Client: The target is a DUF3006 domain-containing protein from Deinococcus: MRDGQERWTVDGIEDGPQGRLARVERGDGLTFDVPLSVLPPGTREGDLLAVQEGPDGVTLHLLPAETHARRVAAQRELDALNGAAPDTEGEITL

The starting nanobody is: QVQLVESGGGLVQAGGSLRLSCAASGSISRILAMGWYRQAPGKERELVAAIPASGRTTYADSVKGRFTISRDNAKNTVYLQMNSLKPEDTAVYYCNFFQLSRGPGSPGAEDYWGKGTPVTVSS

Structure prediction before any mutation:
Amino acid sequence: MRDGQERWTVDGIEDGPQGRLARVERGDGLTFDVPLSVLPPGTREGDLLAVQEGPDGVTLHLLPAETHARRVAAQRELDALNGAAPDTEGEITL
Amino acid sequence: QVQLVESGGGLVQAGGSLRLSCAASGSISRILAMGWYRQAPGKERELVAAIPASGRTTYADSVKGRFTISRDNAKNTVYLQMNSLKPEDTAVYYCNFFQLSRGPGSPGAEDYWGKGTPVTVSS
């Protein structure tokens, strides 16, 4: 777990009966839908959101640097597996 | 357990202004966003404005520049200032609170709706 601050991942965005909906995954693995208008402007699929609960409600912030770093790290791991390992089926260590 | 009461609707001439209020009572916690929707006869309900706890507001294109959403957290109240009203703004206006469900393992999120306040804009 990262330093105790909760993160949500935006798993997908799709059309719903009241407009566009975002599916979010909480840090505990639970997924649910929220209207896209509830999320910070510019939220896209794959984004990480910092979750901060306070007396005035639940504040969400985009984490674009962390999202980018996560994507870069994931791509490097994939590239290393594809480039460094022999073509061995079913053998993946992550 | 949460009740929402809208007020401030009524009849107004085109070009006029109204301010809608929505006060929440009951056990309010973990609010993600507050907002206003409207539904004209024979039409689907549409988002008018939303104000999440993070503060960045969202407006429907048809109301940008004329409507302003705001909130008073101490009173658990959300407002909609409606200026330069047009007959096309005629609708029943509903407030909406969207909050997280309690605790881990809960269904996630839930929303509450007011009963609506009618707004009629005469030409």

Consultant: All structures and binding outcomes discussed here are computed, not measured.

Client: What does Arg30Phe/Gly105Leu do to the binder?

Consultant: Arg30 in CDR1 forms a salt bridge with target Glu53, and Gly105 in CDR3 grazes target Leu30. The variant scores far below the starting design, which remains the baseline. No reliable pose emerges; losing the charge pair may contribute.

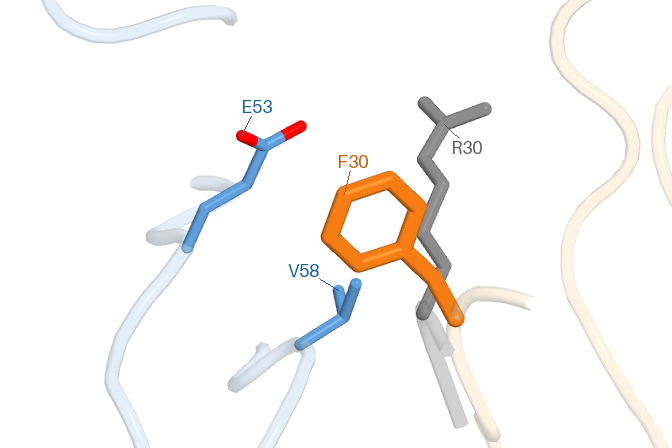
Arg30Phe near target Glu53 and Val58, with the old side chain gray, the new one orange and target residues blue. Dashes in these pictures mark polar contacts in a single prediction; the discussion ignores those that don't recur across predictions.

Client: And Leu32Trp/Ser54Val?

Consultant: Leu32 in CDR1 sits against target Trp8, Val38, Val58 and Leu60, while Ser54 in CDR2 brushes target Thr59 and Leu60. Predicted affinity decreases. The pose is uncertain, but tryptophan may be too large for that hydrophobic patch.

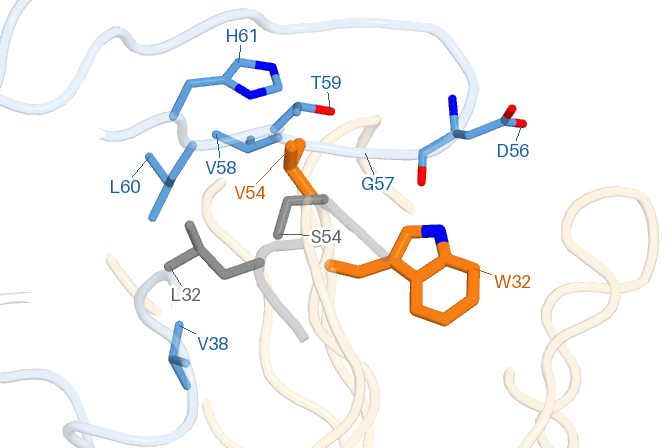
Leu32Trp/Ser54Val laid onto the baseline pose, near target Val38, Val58, Thr59 and Leu60.

Client: What about Arg56Lys/Gly105Pro?

Consultant: Arg56 in CDR2 rests on target Pro41, and Gly105 lies at the edge of target Leu30. The variant scores level with the baseline. Lysine keeps the contact, proline makes no lasting one, and binder Pro52 gains packing against target Val38 without evident benefit.

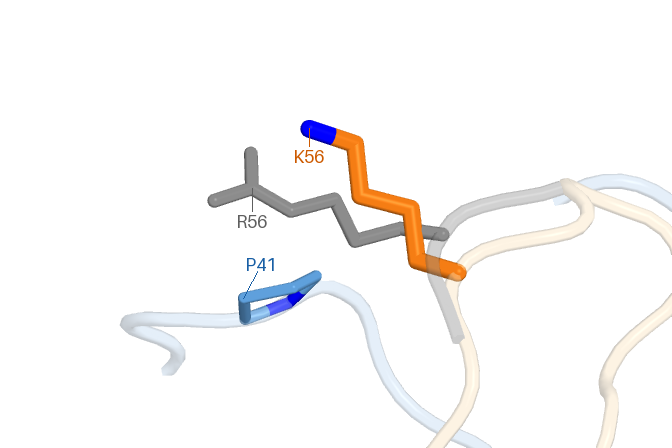
Arg56Lys beside target Pro41.

Client: How does Arg30Leu/Gly103Phe fare?

Consultant: Arg30 pairs with target Glu53, while Gly103 in CDR3 has no stable partner. The combination is predicted to weaken binding. There is no dependable pose, though a hydrocarbon side chain plausibly suits the glutamate poorly.

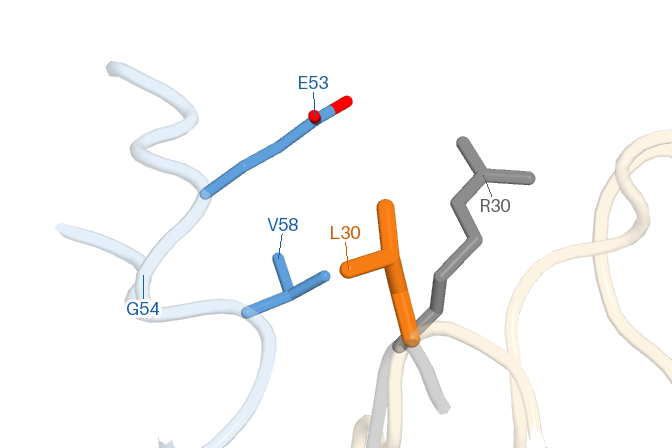
Arg30Leu near target Glu53, Gly54 and Val58.

Client: And Ser106His?

Consultant: Ser106 in CDR3 only skims target Leu30. Predicted affinity is essentially unchanged. Histidine skims it too, suggesting a peripheral position.

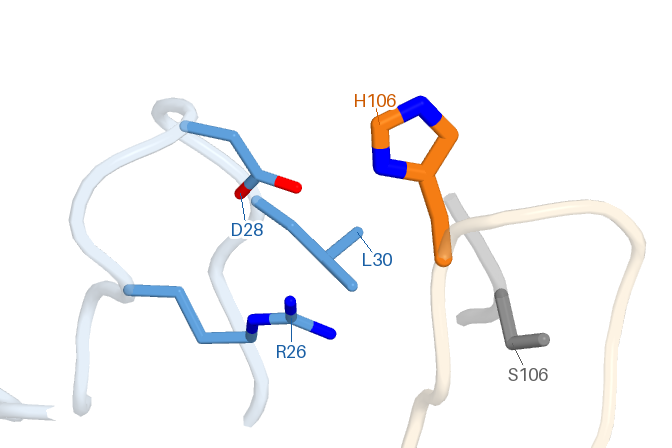
Ser106His near target Arg26, Asp28 and Leu30, with the old binder laid onto the new pose.

Client: What happens with Arg56Pro/Pro104Gly?

Consultant: Arg56 leans on target Pro41; Pro104 in CDR3 makes no consistent contact. The variant scores about the same as the baseline. Pro56 still meets target Pro41 and Gly104 stays free, so that packing apparently needs no positive charge.

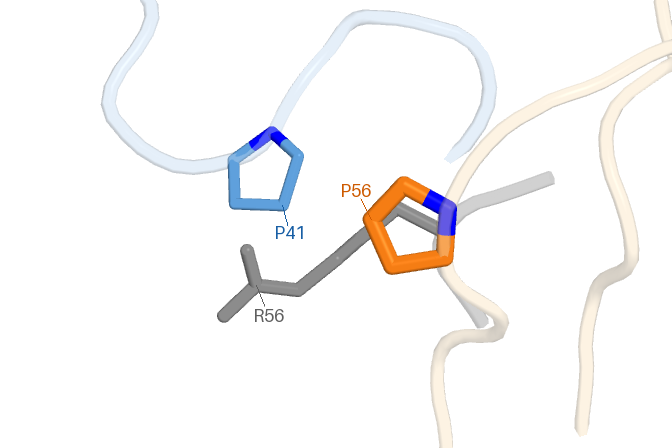
Arg56Pro beside target Pro41.

Client: And Gly108Ser?

Consultant: Gly108 in CDR3 lightly touches target Phe32. The substitution is computed to be neutral. Serine keeps that marginal contact, so a small side chain seems to fit.

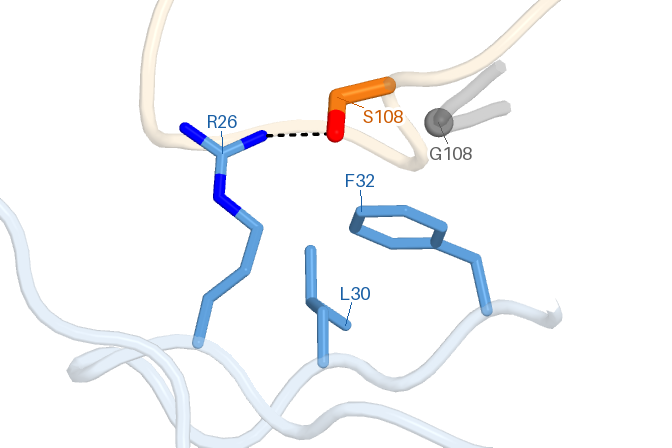
Gly108Ser near target Arg26, Leu30 and Phe32.

Client: What about Ala109Gly?

Consultant: Ala109 in CDR3 lies against target Phe32. Predicted binding holds steady. Glycine hardly reaches the ring, which suggests the methyl group contributes little.

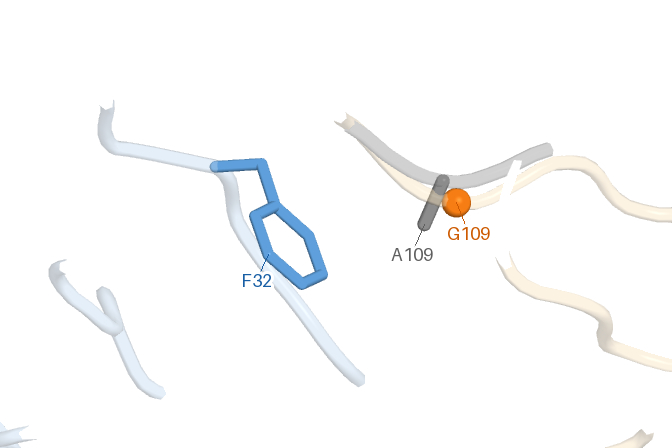
Ala109Gly beside target Phe32.

Client: How about Leu100Phe?

Consultant: Leu100 in CDR3 contacts target Trp8, Phe32 and Val58. This substitution is computed to be unfavorable. The variant cannot be placed with confidence; a rigid ring may crowd the site despite its aromatic neighbors.

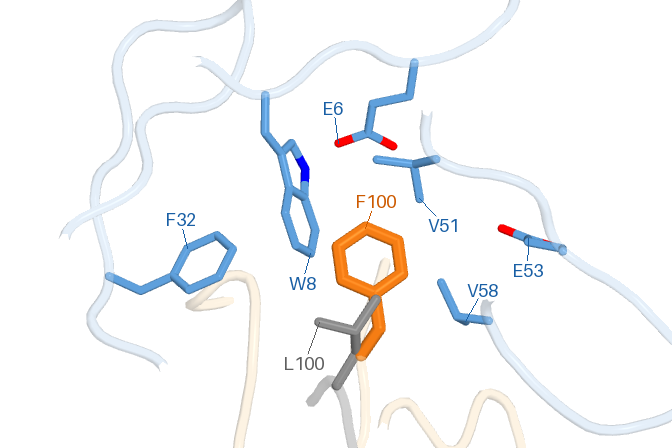
Leu100Phe near target Trp8, Phe32, Glu53 and Val58.

Client: And Pro104Ala?

Consultant: Pro104 has no regular partner on the target. The variant scores on a par with the baseline. Alanine finds no partner either, and as with glycine, the loop seems to manage without proline's rigidity.

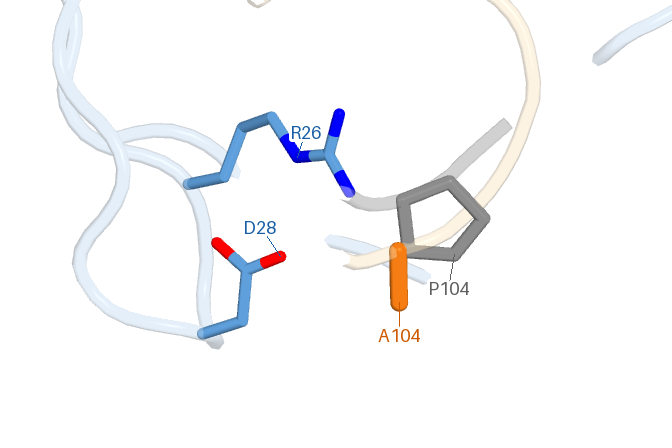
Pro104Ala near target Arg26 and Asp28.

Client: What does Ser54Met/Pro104Gln do?

Consultant: Ser54 just reaches target Thr59 and Leu60, while Pro104 is unengaged. Predicted affinity decreases, and the pose is unresolved. Since position 104 tolerates glycine and alanine, bulk at 54 is the likelier cause, though it is not isolated.

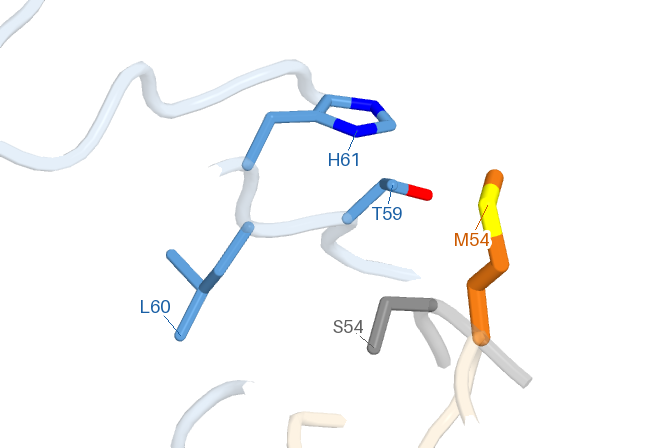
Ser54Met near target Thr59, Leu60 and His61.

Client: And Arg30Ser/Gly103Asp?

Consultant: Arg30 makes the salt bridge to target Glu53; Gly103 holds no contact. Predicted binding stays about the same. Ser30 hydrogen-bonds to that glutamate and Asp103 remains free. Binder Leu100 gains target Glu53, while binder Leu32 loses target Val38. Set against phenylalanine and leucine, serine suggests that polarity matters more than charge at position 30.

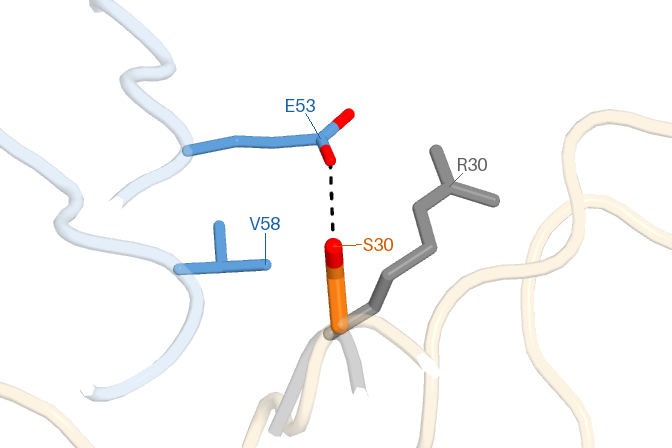
Arg30Ser near target Glu53 and Val58.

Client: What about Pro107Met/Gly108Gln?

Consultant: Both CDR3 residues brush target Phe32, and Pro107 also grazes target Leu30. The pair is computed to be strongly unfavorable. Without a trustworthy pose, I can only suggest that longer side chains disturb the loop's turn.

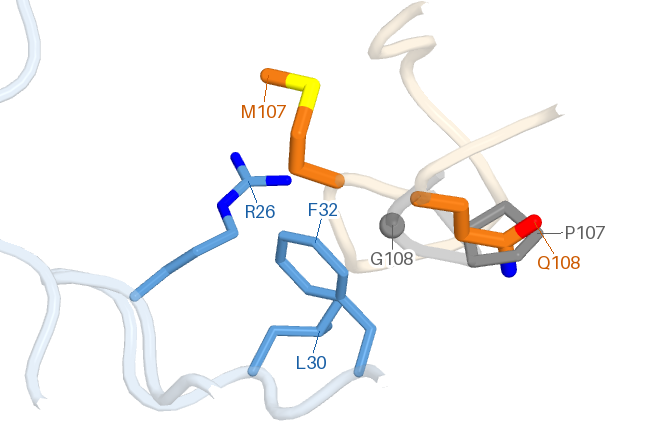
Pro107Met/Gly108Gln laid onto the baseline pose, near target Arg26, Leu30 and Phe32.

Client: How does Phe98Tyr/Glu110Asp fare?

Consultant: In CDR3, Phe98 rests against target Val34, Pro35 and Val38, while Glu110 has no steady partner. The variant roughly ties with the baseline. Tyr98 retains only target Pro35 and Asp110 stays unengaged, so the ring's exact packing appears adaptable.

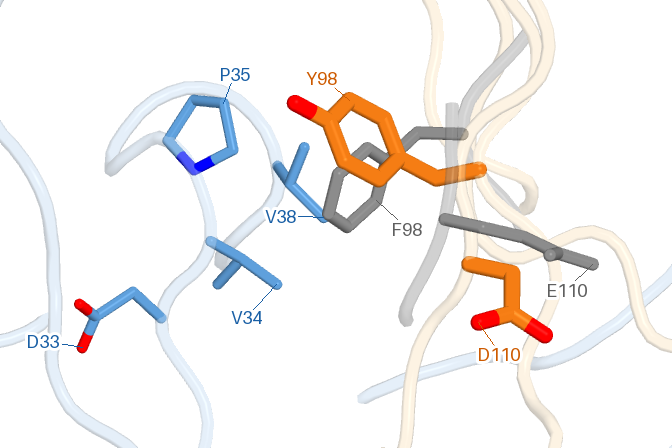
Phe98Tyr/Glu110Asp with target Asp33, Val34, Pro35 and Val38.

Client: And Ser54Leu/Leu100Arg?

Consultant: Ser54 borders target Thr59 and Leu60, and Leu100 sits among target Trp8, Phe32 and Val58. Predicted affinity decreases sharply, with no clear pose. A long, charged side chain in hydrophobic surroundings could be responsible, as could bulk at 54.

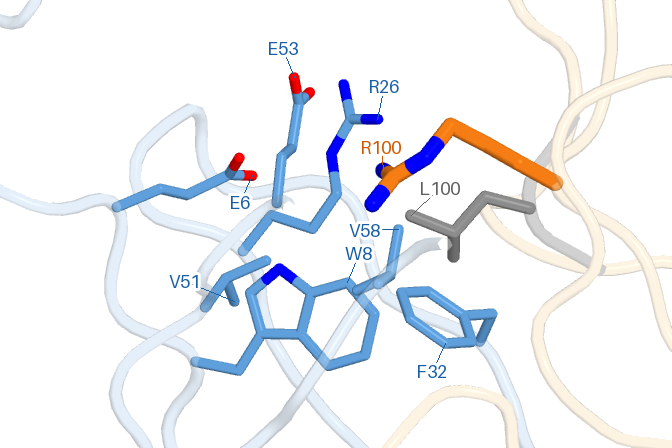
Leu100Arg near target Trp8, Phe32, Glu53 and Val58.

Client: What about Leu100Ser?

Consultant: It replaces the same leucine against target Trp8, Phe32 and Val58. The substitution is predicted to strengthen binding, and the variant becomes the baseline. Ser100 keeps only target Trp8. Binder Arg30, however, adds a salt bridge to target Glu6 and packing against target Val58, and binder Ser54 hydrogen-bonds to the backbone of target Leu60. A smaller residue may let the surrounding loops settle, consistent with the phenylalanine and arginine results.

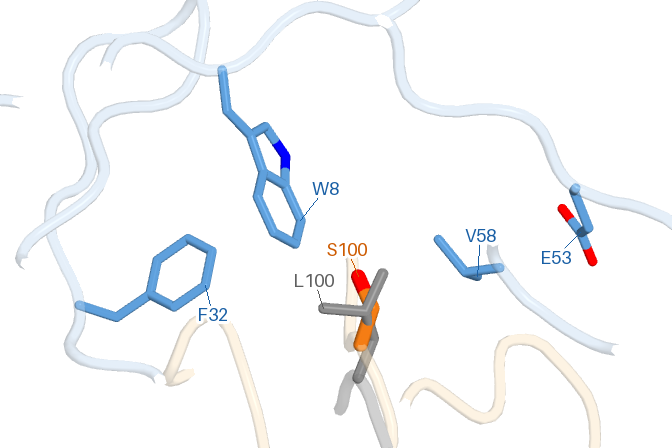
Leu100Ser near target Trp8, Phe32, Glu53 and Val58.

Client: What does Gly55Ile/Gly103Gln do on that baseline?

Consultant: Gly55 in CDR2 skims target Ser37, Val38 and Leu39, and Gly103 now grazes target Arg26. The variant scores far below the baseline and has no reliable pose. Position 103 accepts aspartate in an earlier variant, so I suspect that isoleucine crowds or strains the CDR2 turn.

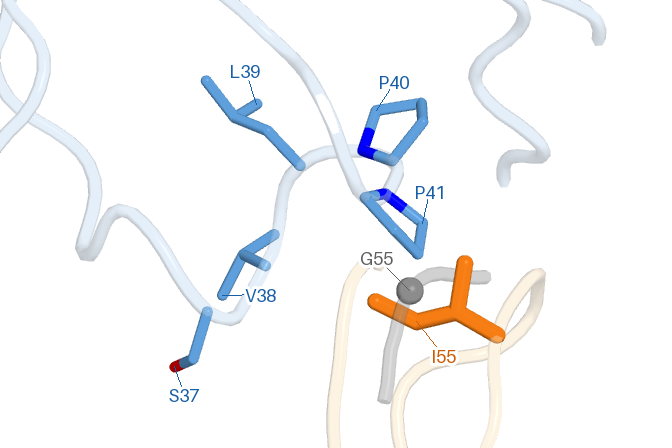
Gly55Ile near target Ser37, Val38 and Leu39.

Client: And Ala50Pro/Pro52Val?

Consultant: In CDR2, Ala50 has no lasting contact, and Pro52 only brushes target Ser37 and Val38. The pair is computed to be favorable and joins Leu100Ser in the baseline. Both new residues press against target Val38, as does binder Ala33. Binder Leu32 gains target Leu60, and binder Leu47 takes over target Pro35 from binder Phe98. Binder Ser54 loses its packing on target Thr59 and its hydrogen bond. Better hydrophobic cover of the target's valine probably outweighs those losses, though neither substitution can be credited alone.

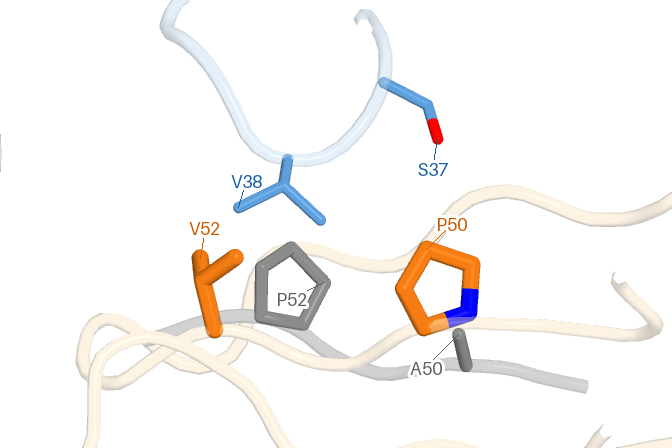
Ala50Pro/Pro52Val beside target Ser37 and Val38.

Client: How about Ile31Met?

Consultant: Ile31 in CDR1 makes a backbone-to-backbone hydrogen bond with target Val58. Predicted affinity increases, and the substitution is carried forward. Met31 keeps that bond and adds packing against target Gly57, perhaps because an unbranched, flexible chain lies more easily along this target loop. Binder Ile28 and Leu32 gain target Asp56 and Phe32, respectively, and binder Arg45 gains a backbone hydrogen bond to target Gln18. Binder Arg30 gives up target Glu6 and Val58, and binder Leu32 releases target Val38.

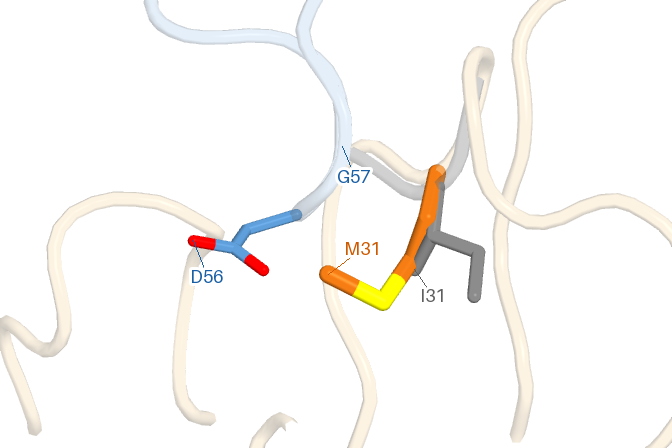
Ile31Met beside target Asp56 and Gly57.

Client: Which design is best overall?

Consultant: Ile31Met/Ala50Pro/Pro52Val/Leu100Ser scores far above the start, with a confidently predicted interface. Its sequence is: QVQLVESGGGLVQAGGSLRLSCAASGSISRMLAMGWYRQAPGKERELVAPIVASGRTTYADSVKGRFTISRDNAKNTVYLQMNSLKPEDTAVYYCNFFQSSRGPGSPGAEDYWGKGTPVTVSS

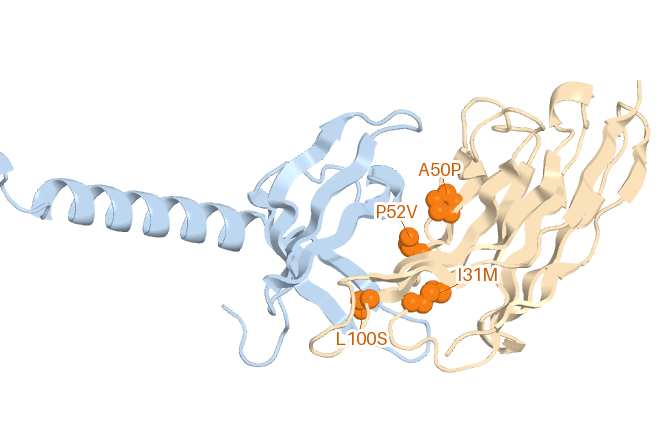
The final complex, with the target pale blue, the binder pale orange and the substituted side chains as orange spheres.

Client: What does this target want from a binder?

Consultant: The predictions favor moderately sized hydrophobic side chains over its nonpolar surface. Binder Leu32 covers target Trp8, Phe32, Val58 and Leu60, and an aromatic ring at binder position 98 meets target Phe32 and Val34. Binder Ala33 and Val52, the latter introduced with Pro50, cover target Val38. Binder Met31 combines packing with backbone pairing to target Val58.

Polar contacts surround that core. Target Glu53 appears to prefer a hydrogen-bond donor at binder position 30, and also pairs with binder Arg102. The binder's framework residues Arg71 and Asn73 hydrogen-bond to target Asp56.

The predictions also favor a small residue, serine, at binder position 100. They argue against large residues there and, less certainly because those substitutions come in pairs, against hydrophobic residues at 30 and added bulk at 32, 54, 55, 107 and 108. Modest changes at 104, 106 and 109 appear tolerated but bring no predicted gain.